Researcher: A helix leucine, touched by all three binder loops, marks this site on a DUF2283 domain-containing protein from an Actinomycetota bacterium.

The target sequence: MQLELDREAGLAYLRRSNSLVSRTVEVSPSINADIDELGELVGIEIIDFHAELPADVLVESYGLDSVELGLLRSLSS

The starting nanobody: QVQLVESGGGLVQAGGSLRLSCAASGSISSENIMGWYRQAPGKQRELVAAILTNGDALYADSVKGRFTLSRDNAKNTVYLQMNSLKPEDTAVYYCNVIQIDGYWGQGTQVTVSS

In silico complex, binder last:
Amino acid sequence: MQLELDREAGLAYLRRSNSLVSRTVEVSPSINADIDELGELVGIEIIDFHAELPADVLVESYGLDSVELGLLRSLSS
Amino acid sequence: QVQLVESGGGLVQAGGSLRLSCAASGSISSENIMGWYRQAPGKQRELVAAILTNGDALYADSVKGRFTLSRDNAKNTVYLQMNSLKPEDTAVYYCNVIQIDGYWGQGTQVTVSS
Repeated sequence: MQLELDREAGLAYLRRSNSLVSRTVEVSPSINADIDELGELVGIEIIDFHAELPADVLVESYGLDSVELGLLRSLSS
Repeated sequence: QVQLVESGGGLVQAGGSLRLSCAASGSISSENIMGWYRQAPGKQRELVAAILTNGDALYADSVKGRFTLSRDNAKNTVYLQMNSLKPEDTAVYYCNVIQIDGYWGQGTQVTVSS
């Protein structure tokens, strides 16, 4: 897992794998999930990391661990 | 260029403890987040702990309460204290800067026997 940041734009990417993205799912207006051909999570696109995170969906539907959520929450001031 | 060197692994019985070290040979920005990862054979590398720039530590659910991160800025070193070790903790442990995709060291092997 790696965390890619563009602090000037407020963008972030939480990367789970280097697989090719097959499709992208809108989780919320500020959050997309990238999915590979096998249905596995490639990464989470954060379009505005100051926006509210859909934590329940990220945990329940995409299997984010507490450390990953904590990292994403630390980006907003 | 920054090089990260892991050490402190070994063979230990279940319930035992180990302290891992991550020494940096170079400049690491104060804006970087340091993380400890582990990879068991045939599994994906997973993040187990991270220390934020303000010094707060985050832990994966599987290690919370058993592992403790600390930083010694004078030595440019991050430590992972692993207590109450379980056979499931057996893996190669790596440290890295979470924001940088790139070089992984050789890691340090932790083996927990039942």

Numbering runs sequentially along each chain, not by an antibody scheme. How do they meet?

Modeller: Every structure and binding outcome here is computed rather than measured. That leucine, target Leu71, meets binder Ile33 in CDR1, Leu58 in CDR2 and Ile98 in CDR3. The binder's framework reaches target Met1, Asp65, Ser66 and Val67. Each variant changes the baseline, meaning the best binder so far.

Researcher: Binder Glu31 in CDR1 grazes target Arg7, and binder Val97 in CDR3 has no lasting contact. How does Glu31Gln + Val97Asn compare with the start?

Modeller: It probably binds about equally, so the start remains the baseline. Neither new residue steadily touches the target, which may explain the tolerance, although binder Ile98 loses its packing against target Leu3.

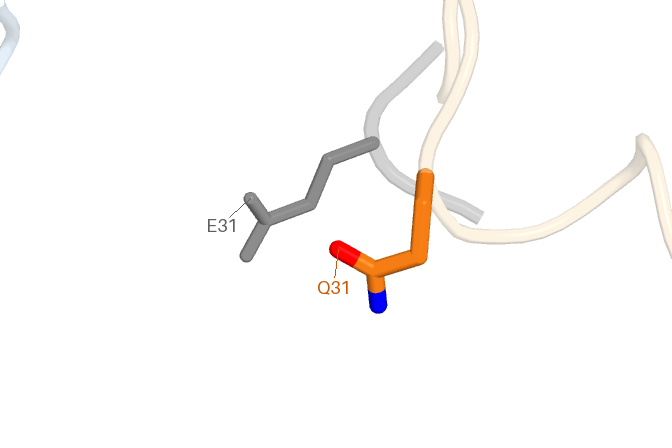
Glu31Gln, with the old side chain gray and the new orange; target residues, blue in close-ups, are too distant to appear. Throughout, dashed lines are the polar contacts of just the one model drawn; only those that persist from model to model count as bonds in the text.

Researcher: Is binding enhanced by Glu31Asp + Asp101Pro? Binder Glu31 skims target Arg7, and Asp101 in CDR3 rests against target Gln2.

Modeller: Yes, predicted binding is enhanced, and both changes enter the baseline. Asp31 and Pro101 only brush those same partners, so contacts don't explain the gain. Proline may stiffen CDR3 usefully, but neither change is tested alone.

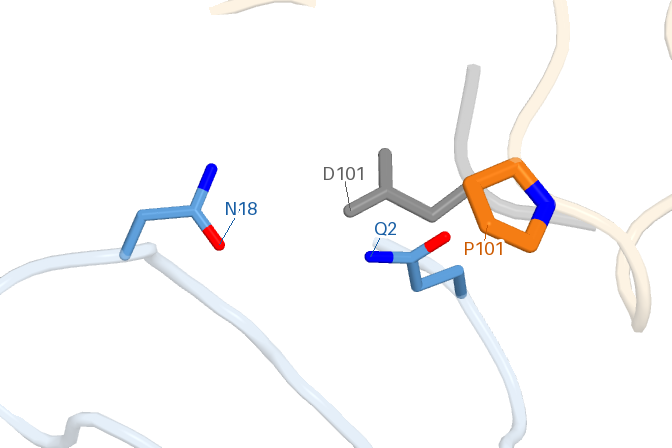
Asp101Pro with target Gln2 and Asn18.

Researcher: Binder Ile33 lies against target Leu71, and Leu52 in CDR2 against target Ser74. Is Ile33Val + Leu52Pro likely to reinforce the interaction?

Modeller: No, it is likely much undermined, with no reliable bound arrangement. Valine shortens the reach toward the helix, and proline may distort CDR2.

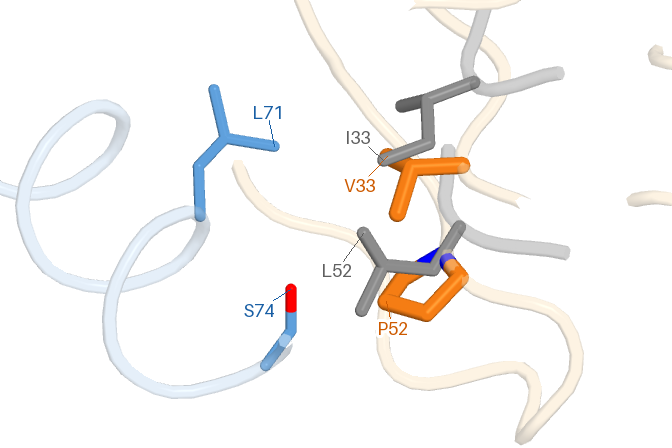
Ile33Val + Leu52Pro with target Leu71 and Ser74.

Researcher: Characterise the outcome of Ile33Leu + Leu52Asn, at those same contacts with target Leu71 and Ser74.

Modeller: Greatly impaired binding is predicted, and the binder's placement is uncertain. Leucine branches differently from isoleucine and asparagine adds polarity; either could spoil the fit.

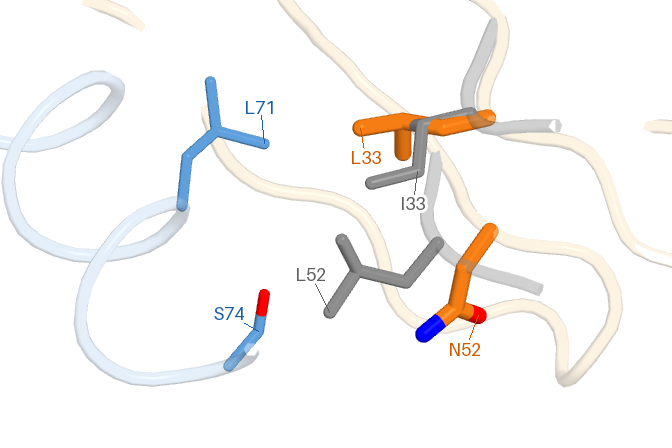
Ile33Leu + Leu52Asn laid onto the baseline pose, with target Leu71 and Ser74.

Researcher: Tyr59 in CDR2 lightly touches target Asp65, Ser66 and Val67. How would the binder fare with Ile33Thr + Tyr59Ser, which also alters the contact with target Leu71?

Modeller: Likely worse than the baseline. Ser59 keeps those light contacts and binder Gln99 gains packing against target Leu5, but Thr33 hardly reaches target Leu71. A smaller, polar side chain probably covers that leucine poorly, though losing the tyrosine may also matter.

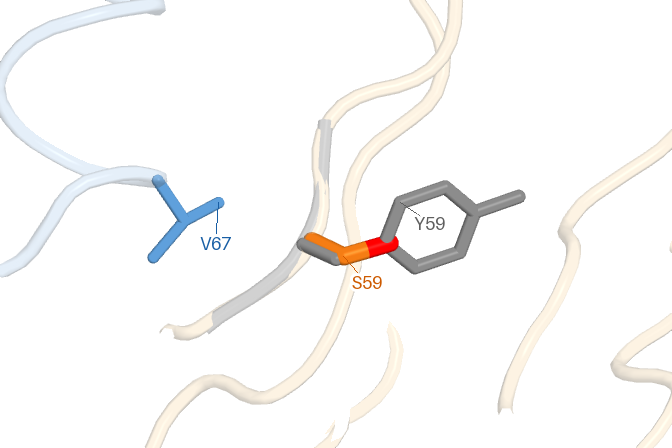
Tyr59Ser with target Val67.

Researcher: Evaluate Ile33Leu + Leu52Ile, exchanging the side chains that meet target Leu71 and Ser74.

Modeller: It probably falls far below the baseline, and no dependable complex emerges. Size and hydrophobicity are preserved, which suggests that branching matters at one or both positions.

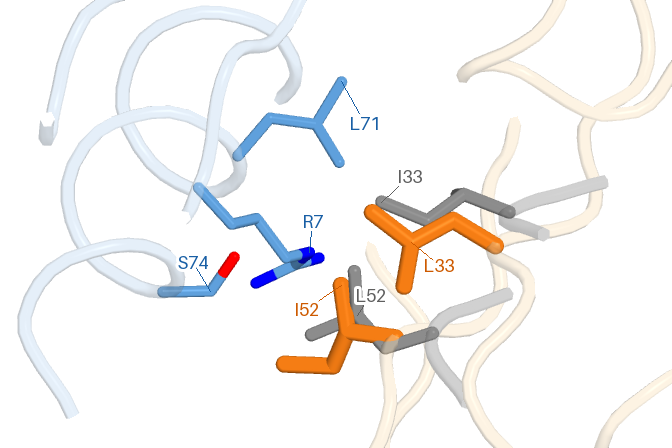
Ile33Leu + Leu52Ile with target Arg7, Leu71 and Ser74.

Researcher: Binder Leu58 covers target Val67, Gly70 and Leu71, while binder Leu52 meets target Ser74. Does Leu52Ile + Leu58Val enhance binding?

Modeller: No, modelled binding is diminished. Val58 keeps the same partners, while Ile52 only grazes target Leu71 and Ser74. Side chains that branch close to the backbone may fill the space along this helix less well.

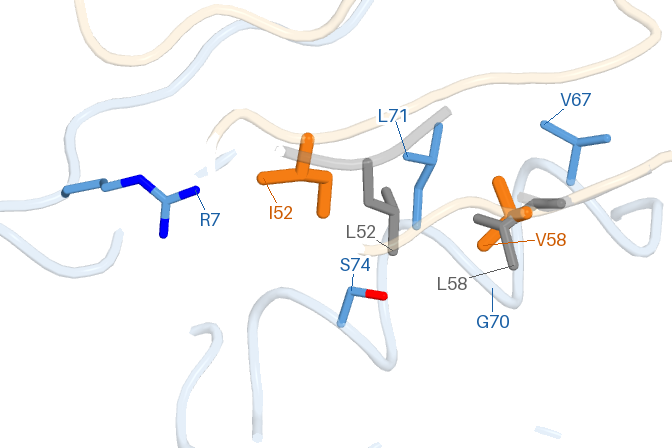
Leu52Ile + Leu58Val with target Val67, Gly70, Leu71 and Ser74.

Researcher: Is Leu58Pro + Pro101Ala likely to reinforce the interaction? Binder Leu58 sits on that helix, and binder Pro101 brushes target Gln2.

Modeller: No, it is likely severely undermined, leaving no trustworthy pose. Proline removes a backbone hydrogen-bond donor and may disrupt the binder strand facing the helix, while alanine could loosen CDR3.

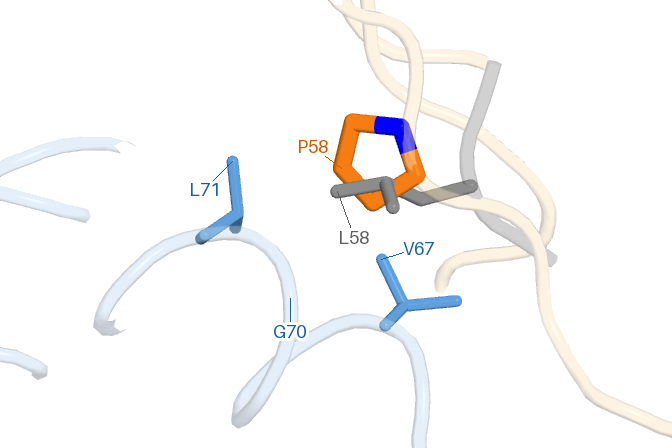
Leu58Pro with target Val67, Gly70 and Leu71.

Researcher: What is the outcome of Leu52Gln + Tyr59Leu? The old leucine contacts target Ser74, and the tyrosine skims target Asp65 through Val67.

Modeller: Sharply impaired binding is expected. The docking is too uncertain to read contacts from, but a polar replacement and a lost aromatic ring might each unsettle CDR2.

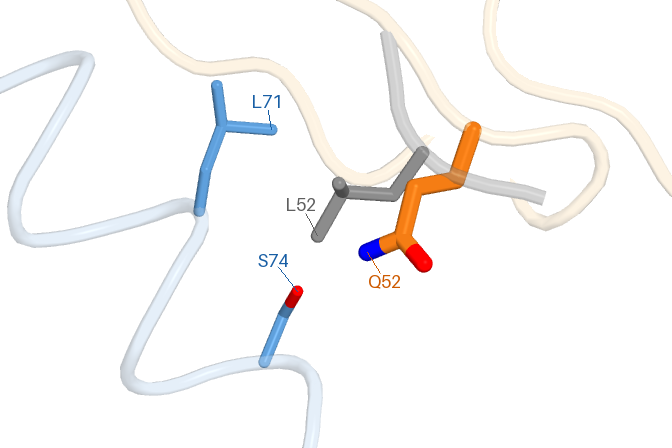
Leu52Gln laid onto the baseline pose, with target Leu71 and Ser74.

Researcher: In CDR3, Ile98 nestles against target Gln2, Leu3 and Leu71, sharing a backbone hydrogen bond with Leu3. Neighbouring Gln99 grazes target Leu3 and Leu5. How would Ile98Thr + Gln99Glu fare?

Modeller: Likely far worse than the baseline, without a convincing bound position. A hydroxyl and a negative charge may be costly beside those leucines, which offer little to replace lost water.

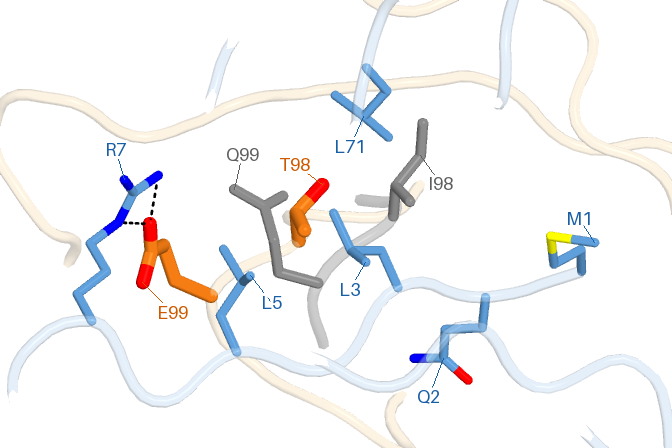
Ile98Thr + Gln99Glu with target Gln2, Leu3, Leu5 and Leu71.

Researcher: How does Ile98Trp + Gln99Met compare, replacing the same pair beside the target's strand and Leu71?

Modeller: It probably underperforms the baseline by a wide margin, and its contacts cannot be assigned reliably. Both replacements are hydrophobic, but tryptophan may be too bulky to let the backbones pair.

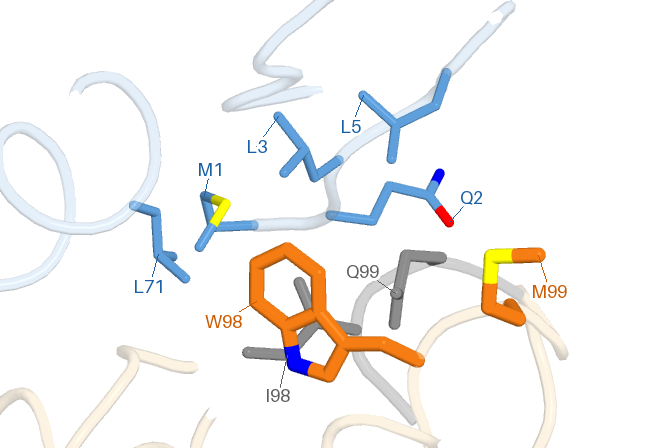
Ile98Trp + Gln99Met laid onto the baseline pose, with target Gln2, Leu3, Leu5 and Leu71.

Researcher: Is binding enhanced by Leu52Phe + Pro101Ala, where the leucine meets target Ser74 and the proline skims target Gln2?

Modeller: No, predicted binding is greatly diminished, with no clear docking. The ring may crowd the helix, or losing proline may relax CDR3; the effects cannot be separated.

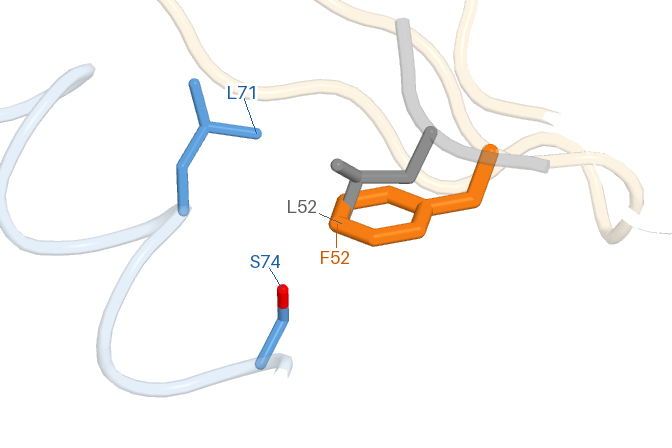
Leu52Phe with target Leu71 and Ser74.

Researcher: Would Leu52Pro + Tyr59Leu reinforce the interaction? The original residues lie against target Ser74 and lightly along target Asp65 through Val67.

Modeller: No, it is likely badly undermined, and the pose is unresolved. Each change has appeared in another poor pairing, so either or both may disturb CDR2.

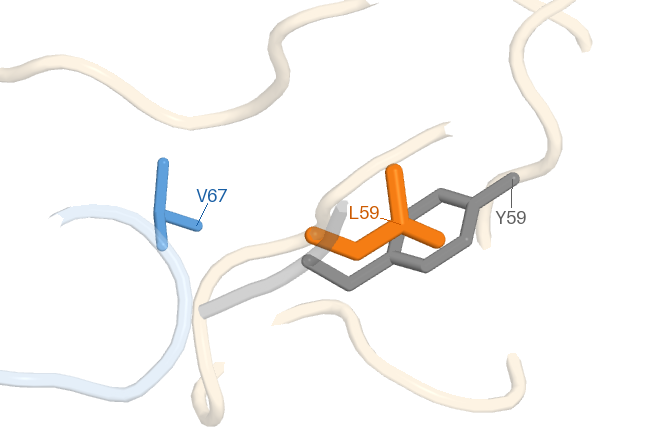
Tyr59Leu with target Val67.

Researcher: Characterise Leu58Phe + Ile98Val. Binder Leu58 covers target Val67, Gly70 and Leu71, while binder Ile98 meets target Gln2, Leu3 and Leu71.

Modeller: Greatly improved binding is predicted, and both changes join the baseline. Phe58 keeps the helix contacts and extends to target Ser74. Val98 gives up the side-chain packing but keeps the backbone hydrogen bond to target Leu3. Binder Ala50 now meets target Leu71, while binder Leu52 leaves target Ser74. Because glycine has no side chain, target Gly70 plausibly offers a flat seat for the ring, though valine may share the credit.

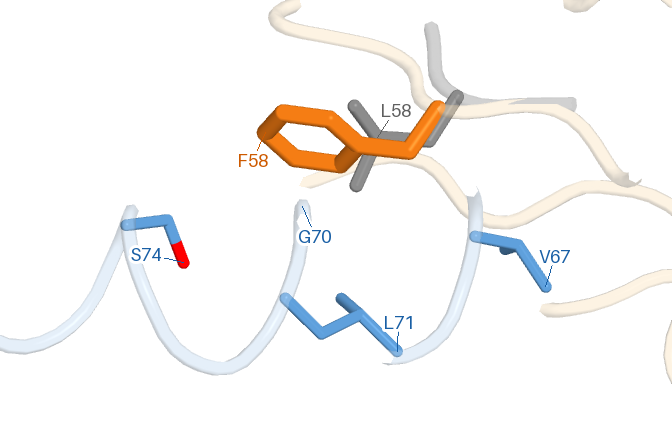
Leu58Phe with target Val67, Gly70, Leu71 and Ser74.

Researcher: Ala50 in CDR2 rests against target Leu71, and Ile100 in CDR3 has no stable contact. How would Ala50Tyr + Ile100Asp fare?

Modeller: Likely far worse than the baseline. Tyr50 lies against target Val67, Gly70 and Leu71, hydrogen-bonding to the latter two backbones and to Ser74. Asp100 bonds to the backbone of target Arg7 but presses against negatively charged target Asp6. The pose shifts: despite new framework contacts, binder Phe58 loses target Val67 and Gly70, and binder Tyr37 loses its hydrogen bond to target Met1. Displacement and charge repulsion probably outweigh the additions.

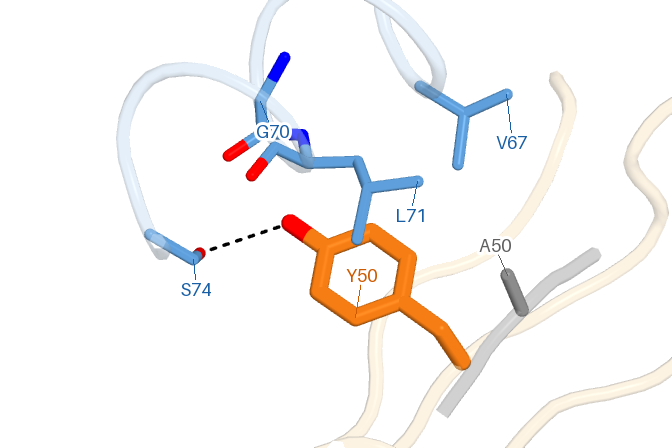
Ala50Tyr with target Val67, Gly70, Leu71 and Ser74.

Researcher: Evaluate Ile33Met + Phe58Ser. Both old residues touch target Leu71, and the ring also covers target Val67, Gly70 and Ser74.

Modeller: It probably falls far short of the baseline, with no credible placement. Serine cannot replace the ring's broad nonpolar surface, and flexible methionine may fit less snugly than isoleucine.

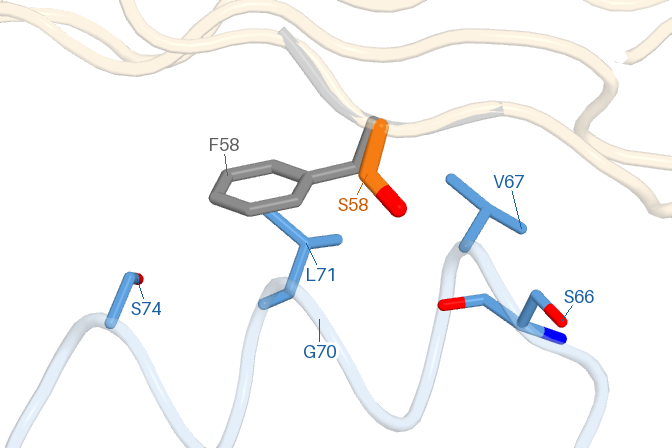
Phe58Ser laid onto the baseline pose, with target Val67, Gly70, Leu71 and Ser74.

Researcher: Which design is best overall?

Modeller: Glu31Asp + Leu58Phe + Ile98Val + Asp101Pro, predicted to bind far better than the start, with a confidently modelled interface.

Its sequence: QVQLVESGGGLVQAGGSLRLSCAASGSISSDNIMGWYRQAPGKQRELVAAILTNGDAFYADSVKGRFTLSRDNAKNTVYLQMNSLKPEDTAVYYCNVVQIPGYWGQGTQVTVSS

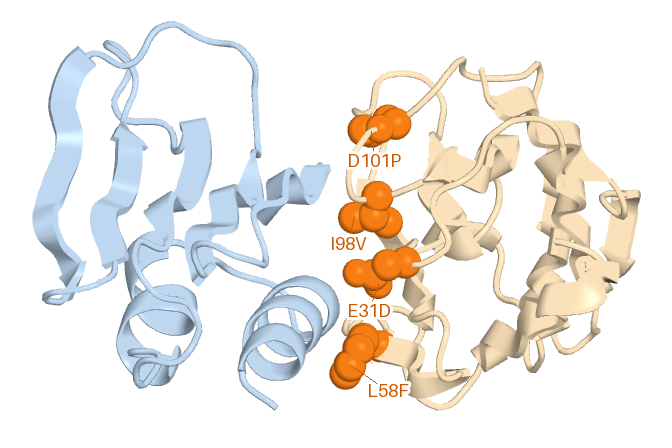
The final complex, with the target pale blue, the binder pale orange and side chains differing from the start as orange spheres.

Researcher: What does this target want from a binder?

Modeller: The predictions favor closely fitted nonpolar cover around target Leu71: branched Ile33, small Ala50 and aromatic Phe58 on the binder. They also favor keeping binder Leu52, since every variant replacing it fares worse, though always alongside another change.

Along the target's strand, they favor compact, nonpolar Val98 pairing backbones with target Leu3, Gln99 against target Leu5, and rigid Pro101 against target Gln2. Acidic binder Asp31 forms a salt bridge with target Arg7 in the final model.

Around these, binder Tyr37 hydrogen-bonds to the backbone of target Met1, binder Leu47 covers target Met1 and Val67, and binder Tyr59 pairs backbones with target Val67. Polar binder Asp61 and Lys64 both hydrogen-bond to target Ser66.

The predictions disfavor proline at binder positions 52 and 58, bulky rings at 50, 52 and 98, small polar residues at 33, 58 and 98, and an acid beside target Asp6. Because the changes all come in pairs, each single-position preference remains an inference.